Researcher: The target is a universal stress protein from Ligilactobacillus ubinensis: MYKHILIGIDGSKQAKQAFTIGCSLAEALNAKISLLWVINRDRSMDISFGASEDFYREQAQYARENLQPYIKEATDKKLTVSENVLVGNAKNILADTFPKENGIDLIVIGQTGMNNIEKLVVGSHTSYVIRNSACDVLVVK

The starting nanobody, numbered sequentially along its chain, is: EVQLVESGGGLVQAGGSLRLSCVASGIDIDDHTMAWYRQPPGNERDWVATIMLDRGFYADSVKGRFTVSRDNAKNTLYLQMNSLEPEDTATYYCWDDYNEIWGQGTLVTVSS

Predicted starting complex, target first:
């Protein structure tokens, strides 16, 4: 069935839930895991280049630090896991570039945040991945 | 309805301080990567600050003077702006990177 699961991490509660589900699937399926945190550098927006390369490098370093607890948890469960932090277009990297380059056959991602009054909001990154990925996508609520 | 609403802008003398707020509704901004941008009159929108988890990142032009923070209980992002300069005059916008949505903006005018 699935042999290489991509789990999208961004620090949100939904991404933590996606990690938990992704690890459970990997255990059941004897699959390996790639954890991916994309530092979004969306060039399709009408935003000037005010951010320096140091800014993106610092964010990437901070993301790597915050991935370590996830790596440890997966490793403690005897899972094969890789750490991946990339800077670029988050939608395209999650949906296309990373899965194709790494042989991903399942993408596990969180749906997005919900407020206490309205129960369902689908994030734009999640919506894009569902519509544009060549592999199966599991959206964790 | 999902929206971000900025407030706290106004007229302030150089050297003064303001605190901007960005209240989110229709979404939970807890742990989202979020940012402040500004658009000076007649210019493009520039990045000011980003909060990622509990850490702030800043443009060189505001580092040491501005602090980004959030209050998850109030679903609110803040920008504390100290030692304001006339060059800080702009419309300030809140951005939720996770949902890719903008606020409406709040005008800050710094007089010399």
């Amino acid at each position: 069935m699935y042999k290489h699961i991509l789990i999208g991490i961004d620090g949100s509660k939904q991404a933590k839930q996606a990690f938990t589900i992704g690890c459970s699937l990997a255990e059941a399926l004897n699959a390996k895991i790639s954890l991916l945190w994309v530092i979004n550098r969306d060039r399709s927006m009408d935003i000037s280049f005010g951010a320096s390369e140091d800014f993106y490098r610092e964010q990437a370093q901070y993301a790597r630090e915050n991935l370590q607890p996830y790596i440890k948890e997966a490793t403690d469960k005897k899972l094969t896991v890789s750490e991946n932090v990339l800077v670029g277009n988050a939608k395209n990297i999650l949906a296309d570039t990373f899965p194709k380059e790494n042989g991903i056959d399942l993408i596990v991602i969180g749906q997005t945040g919900m407020n206490n009054i309205e129960k369902l909001v689908v994030g734009s990154h999640t919506s894009y991945v569902i519509r544009n990925s060549a592999c199966d996508v599991l959206v964790v609520k | 309805e999902v929206q971000l609403v900025e407030s706290g802008g106004g007229l302030v003398q150089a050297g003064g301080s303001l605190r901007l707020s960005c209240v989110a509704s229709g979404i939970d901004i807890d742990d989202h990567t979020m940012a402040w941008y500004r658009q000076p009159p007649g210019n493009e929108r520039d990045w000011v600050a980003t909060i990622m988890l509990d850490r702030g990142f800043y443009a060189d032009s505001v580092k040491g003077r501005f602090t980004v923070s959030r209050d998850n209980a109030k679903n609110t992002l803040y920008l504390q702006m100290n030692s304001l300069e006339p060059e800080d005059t702009a419309t300030y916008y809140c951005w939720d990177d996770y949902n890719e949505i903008w606020g409406q903006g709040t005008l800050v005018t710094v007089s010399s």

Modeller: All structures here are modelled, so every effect on binding is a prediction, not a measurement.

Researcher: What do Asp30Ser in the nanobody's CDR1 and Arg55Lys in CDR2 do?

Modeller: The design ranks about the same, so the parent stays. Ser30 gives up the salt bridge to the target's Lys13, while Lys55 lies against its Tyr62 as arginine does. That bridge seems dispensable, though a new contact between binder Asp31 and target Ser12 may compensate.

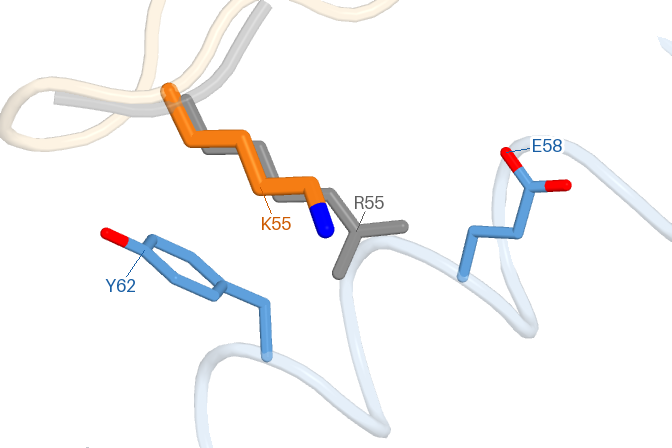
Arg55Lys beside Glu58 and Tyr62, with the old side chain gray, the new one orange and target residues blue. Only one of the repeated predictions is pictured each time, with dashes for its possible hydrogen bonds; some don't hold up in repeat predictions, and the text doesn't count them.

Researcher: And Gly26Glu in CDR1 with Tyr98Ile in CDR3?

Modeller: This step ranks better and becomes the parent. Ile98 keeps the tyrosine's packing against the target's Asp10 but not Thr112. Position 26 stays peripheral, now grazing target Met114. These contacts don't explain the gain.

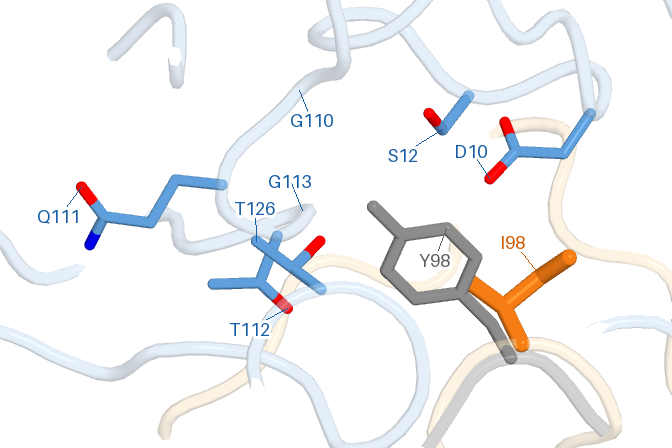
Tyr98Ile near the target's Asp10 and Thr112.

Researcher: What about Arg55Tyr with Glu100Tyr in CDR3?

Modeller: It ranks far worse and is dropped, with no reliable placement on the target. In the parent, Arg55 rests on the target's Tyr62, and Glu100 forms a salt bridge with its Lys91 and hydrogen bonds with Asn40 and His125. Losing that carboxylate is a plausible cause, though both changes could contribute.

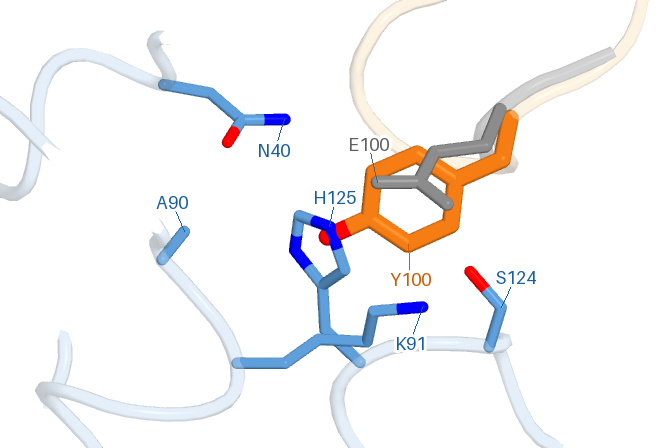
Glu100Tyr, laid onto the parent's pose, near the target's Asn40, Lys91 and His125.

Researcher: How does Ala59Leu in CDR2 fare with Asp97His in CDR3?

Modeller: The pair is computed to be strongly unfavorable, and the parent stands. Ala59 skims the target's Gly50, whereas leucine finds no lasting partner. His97 packs against target Asn40, which aspartate only brushes. The contacts leave so large a drop unexplained.

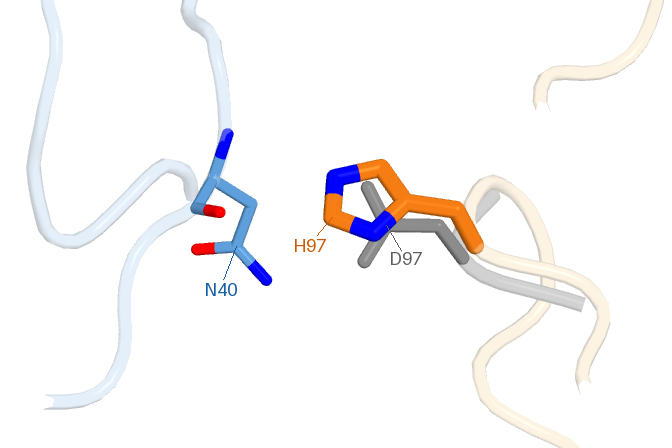
Asp97His beside the target's Asn40.

Researcher: Suppose we take Asp31Arg in CDR1 and Leu53Ser in CDR2.

Modeller: The modelled interaction gets much weaker, so neither is kept. Arg31 gains a hydrogen bond to the backbone of the target's Gly11. But Leu53 fits against that glycine, Trp37, Tyr62 and Asn66, and serine only grazes the last two. A small polar side chain probably leaves this largely aromatic patch underfilled.

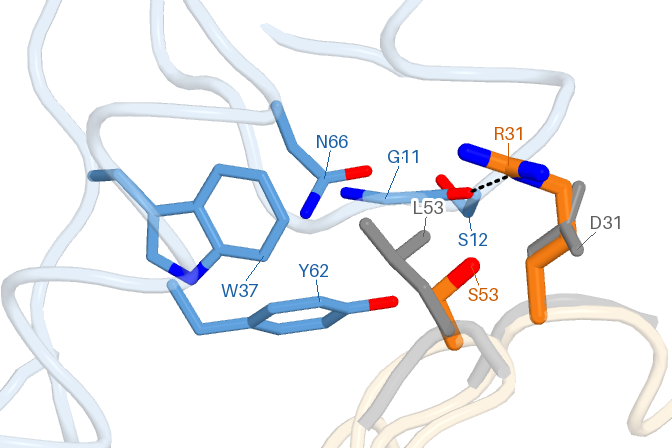
Leu53Ser and Asp31Arg with the target's Gly11, Trp37, Tyr62 and Asn66.

Researcher: What happens with Met52Trp and Leu53Val, both in CDR2?

Modeller: They rank far worse and are discarded. The parent's Met52 nestles among the target's Trp37, Ile39, Gln59, Tyr62 and Ala63, but this variant has no trustworthy pose. A rigid indole may not fit where flexible methionine does, and valine shortens the neighbouring side chain.

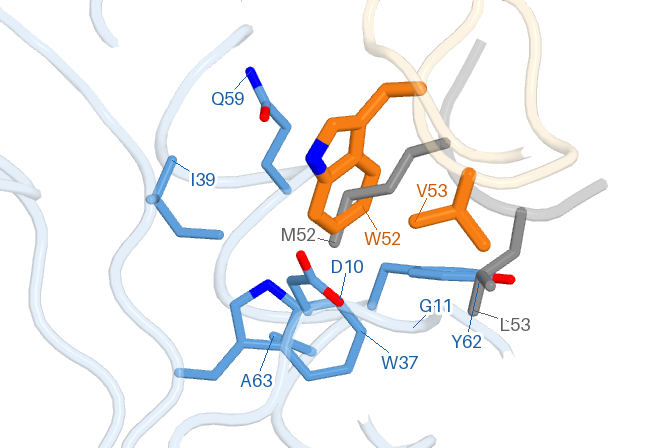
Met52Trp and Leu53Val near the target's Trp37, Ile39, Gln59 and Tyr62.

Researcher: And Leu53Ile with Asn99Asp in CDR3?

Modeller: These are expected to enhance affinity, and both enter the parent. Isoleucine retains leucine's partners with the same hydrophobic bulk. Asp99 hydrogen bonds to the target's Thr112, which asparagine only approaches. That bond may help, but the two effects can't be separated.

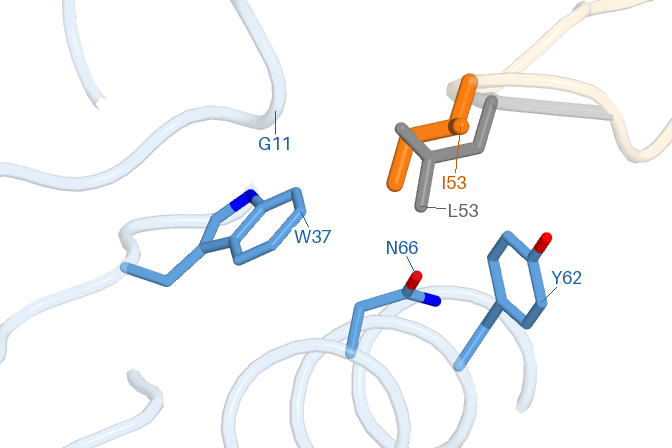
Leu53Ile against the target's Gly11, Trp37, Tyr62 and Asn66.

Researcher: What do Asp97Phe and Asp99Ser do to CDR3?

Modeller: The design ranks far worse, leaving the parent in place. Ser99 loses the bond to the target's Thr112. Phe97 trades aspartate's light touch on target Asn40 for one on Met45, so its ring finds little to pack against. Binder Val2 and Ile53 also lose contacts, suggesting a wider shift.

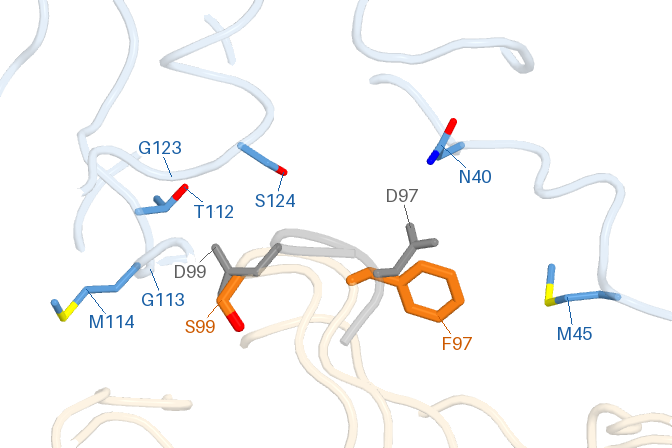
Asp99Ser and Asp97Phe near the target's Asn40, Met45 and Thr112.

Researcher: How about Thr33Met in CDR1 with Asp99Leu?

Modeller: That combination is computed to be unfavorable and isn't kept. Position 33 remains marginal, brushing the target's Gln59 instead of Asp10. Leu99 packs on target Thr112 but cannot hydrogen bond through its side chain, and binder Ile27 replaces Ile98 against that threonine. Packing may be a poor substitute for the polar contact.

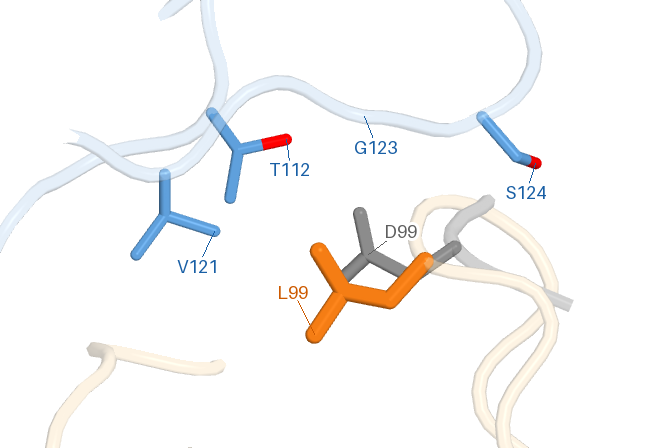
Asp99Leu beside the target's Thr112, Val121 and Ser124.

Researcher: Next, Met52Val and Ile53Tyr?

Modeller: They rank far worse, with no dependable pose, so the parent is unchanged. Valine probably can't reach across methionine's site between the target's Trp37 and Ala63, while tyrosine may crowd isoleucine's place beside Tyr62 and Asn66.

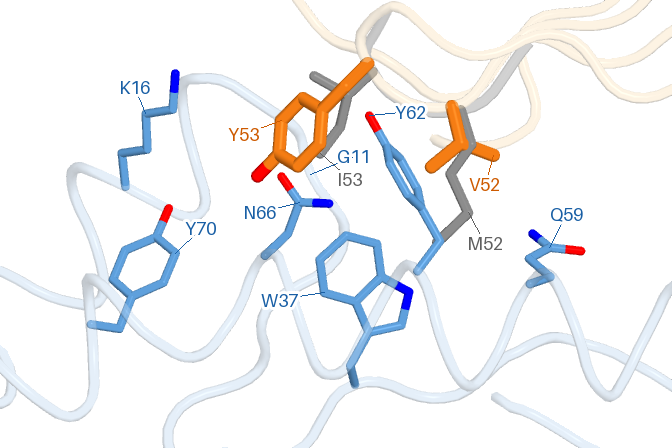
Ile53Tyr and Met52Val near the target's Trp37, Tyr62 and Asn66.

Researcher: And Glu26Trp with Met52Leu?

Modeller: The modelled interaction gets weaker, and both are set aside. Trp26, like glutamate, only skims the target loop around Asn115. Leu52 keeps target Gln59 and Tyr62 but loses Trp37, Ile39 and Ala63. Methionine's longer, unbranched chain seems to suit this site better.

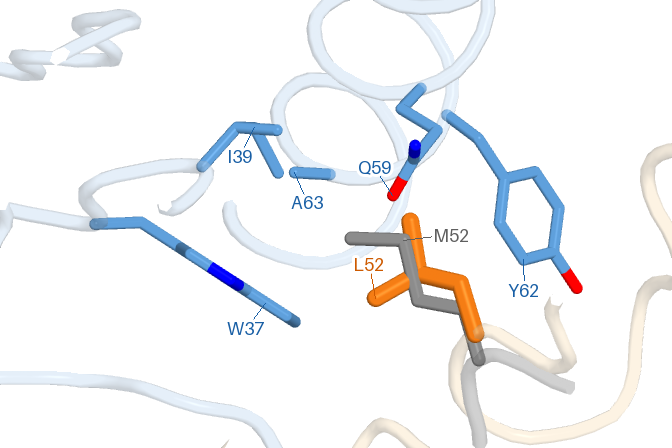
Met52Leu among the target's Trp37, Ile39, Gln59, Tyr62 and Ala63.

Researcher: What comes of Met52Tyr with Glu100His?

Modeller: This step is expected to reduce affinity sharply and is rejected. Its placement is too uncertain to read contacts from. It puts a ring in methionine's site and removes the negative charge facing the target's Lys91, and either could be responsible.

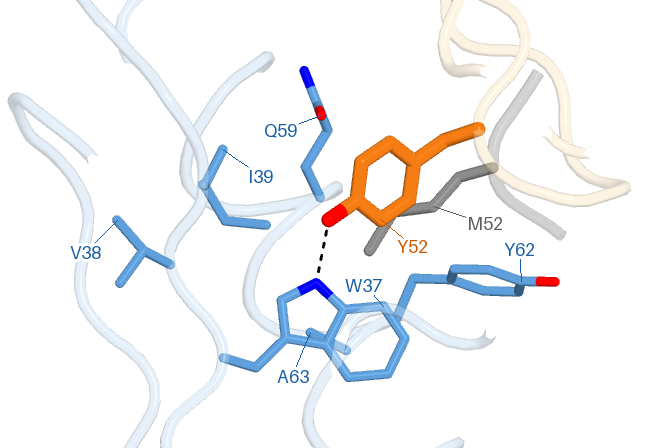
Met52Tyr near the target's Trp37, Ile39, Gln59 and Tyr62.

Researcher: What about Ile29Val and Asp31Asn in CDR1?

Modeller: The design ranks better and takes over as parent. Position 29 has no stable target contact either way, and Asn31, like aspartate, grazes the target's Asp10, Gly11 and Ser12. Removing a negative charge near Asp10 may ease repulsion. The visible gains lie elsewhere: binder Val2 packs on target Asn115, and binder Asp97 engages Asn40 and makes a backbone hydrogen bond with His125.

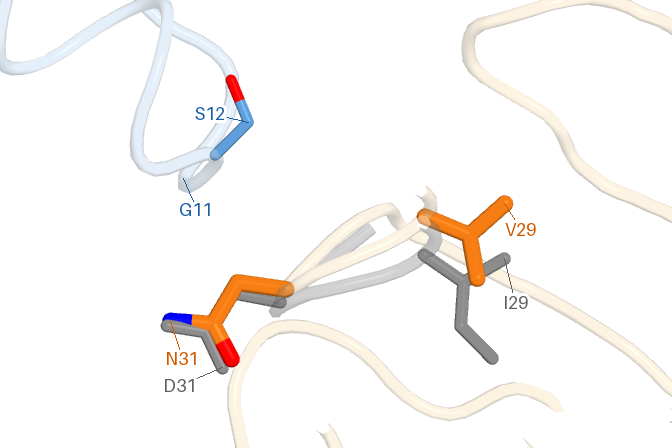
Asp31Asn and Ile29Val near the target's Gly11 and Ser12.

Researcher: And Asn31Thr with Asp97His?

Modeller: They are computed to be highly unfavorable, so the parent holds. Thr31 gains a hydrogen bond to the target's Gly11 backbone, but His97 loses aspartate's bonds to Asn40 and His125. Binder Ile98 also loses its backbone bond to that histidine. Both pairs containing His97 fare badly, which suggests it suits CDR3 poorly.

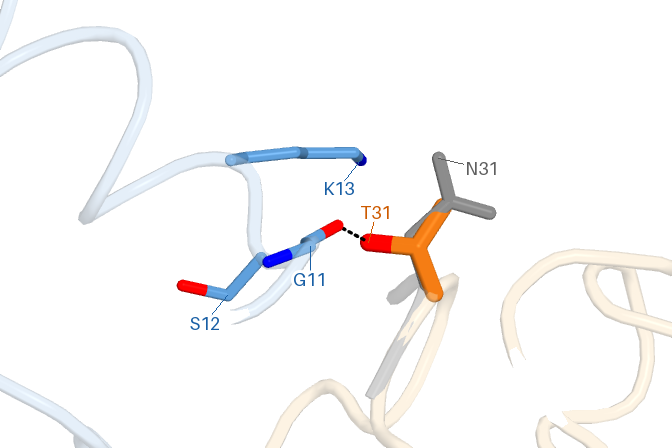
Asn31Thr beside the target's Gly11, Ser12 and Lys13.

Researcher: How do Asp97Thr and Asp99Asn compare?

Modeller: They rank worse and aren't carried forward. Asn99 preserves the hydrogen bond that Asp99 now makes to the target's Gly113 backbone. Thr97 only brushes target Asn40 and His125, and binder Ile98 again loses its backbone bond. That points to position 97, although the lost charge at 99 may matter too.

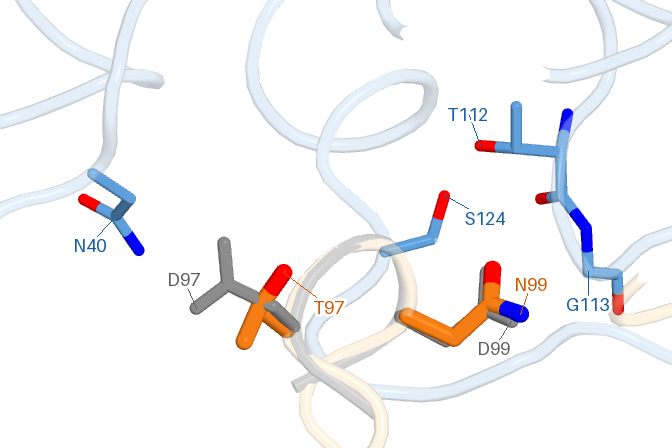
Asp99Asn and Asp97Thr near the target's Asn40, Thr112 and Gly113.

Researcher: Which design is best overall?

Modeller: The one carrying Gly26Glu, Ile29Val, Asp31Asn, Leu53Ile, Tyr98Ile and Asn99Asp. It ranks far better than the start, with a confidently predicted interface.

Its sequence is: EVQLVESGGGLVQAGGSLRLSCVASEIDVDNHTMAWYRQPPGNERDWVATIMIDRGFYADSVKGRFTVSRDNAKNTLYLQMNSLEPEDTATYYCWDDIDEIWGQGTLVTVSS

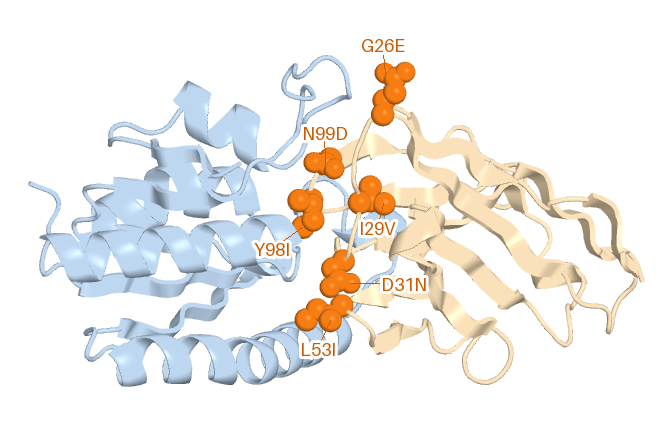
The final complex, with the target pale blue, the binder pale orange and side chains that differ from the start as orange spheres.

Researcher: So what does this target want from a binder?

Modeller: The predictions favor a hydrophobic CDR2 and an acidic CDR3, though paired changes make each preference an inference. Against the target's Trp37 and Tyr62 patch, they favor flexible methionine at binder position 52 and isoleucine or leucine at 53. Binder Phe57, Trp47 and Tyr37, never varied, extend the packing across target Phe55 and Phe49.

In CDR3, they favor Asp97 facing the target's Asn40 and His125, Asp99 by its Thr112 and Gly113, and Glu100 paired with its Lys91, with isoleucine at 98. Neutral Asn31 appears to suit the edge near target Asp10, while serine at 30 and lysine at 55 seem tolerated. The predictions argue against rings or branched side chains at 52, smaller or aromatic residues at 53, and giving up the CDR3 carboxylates.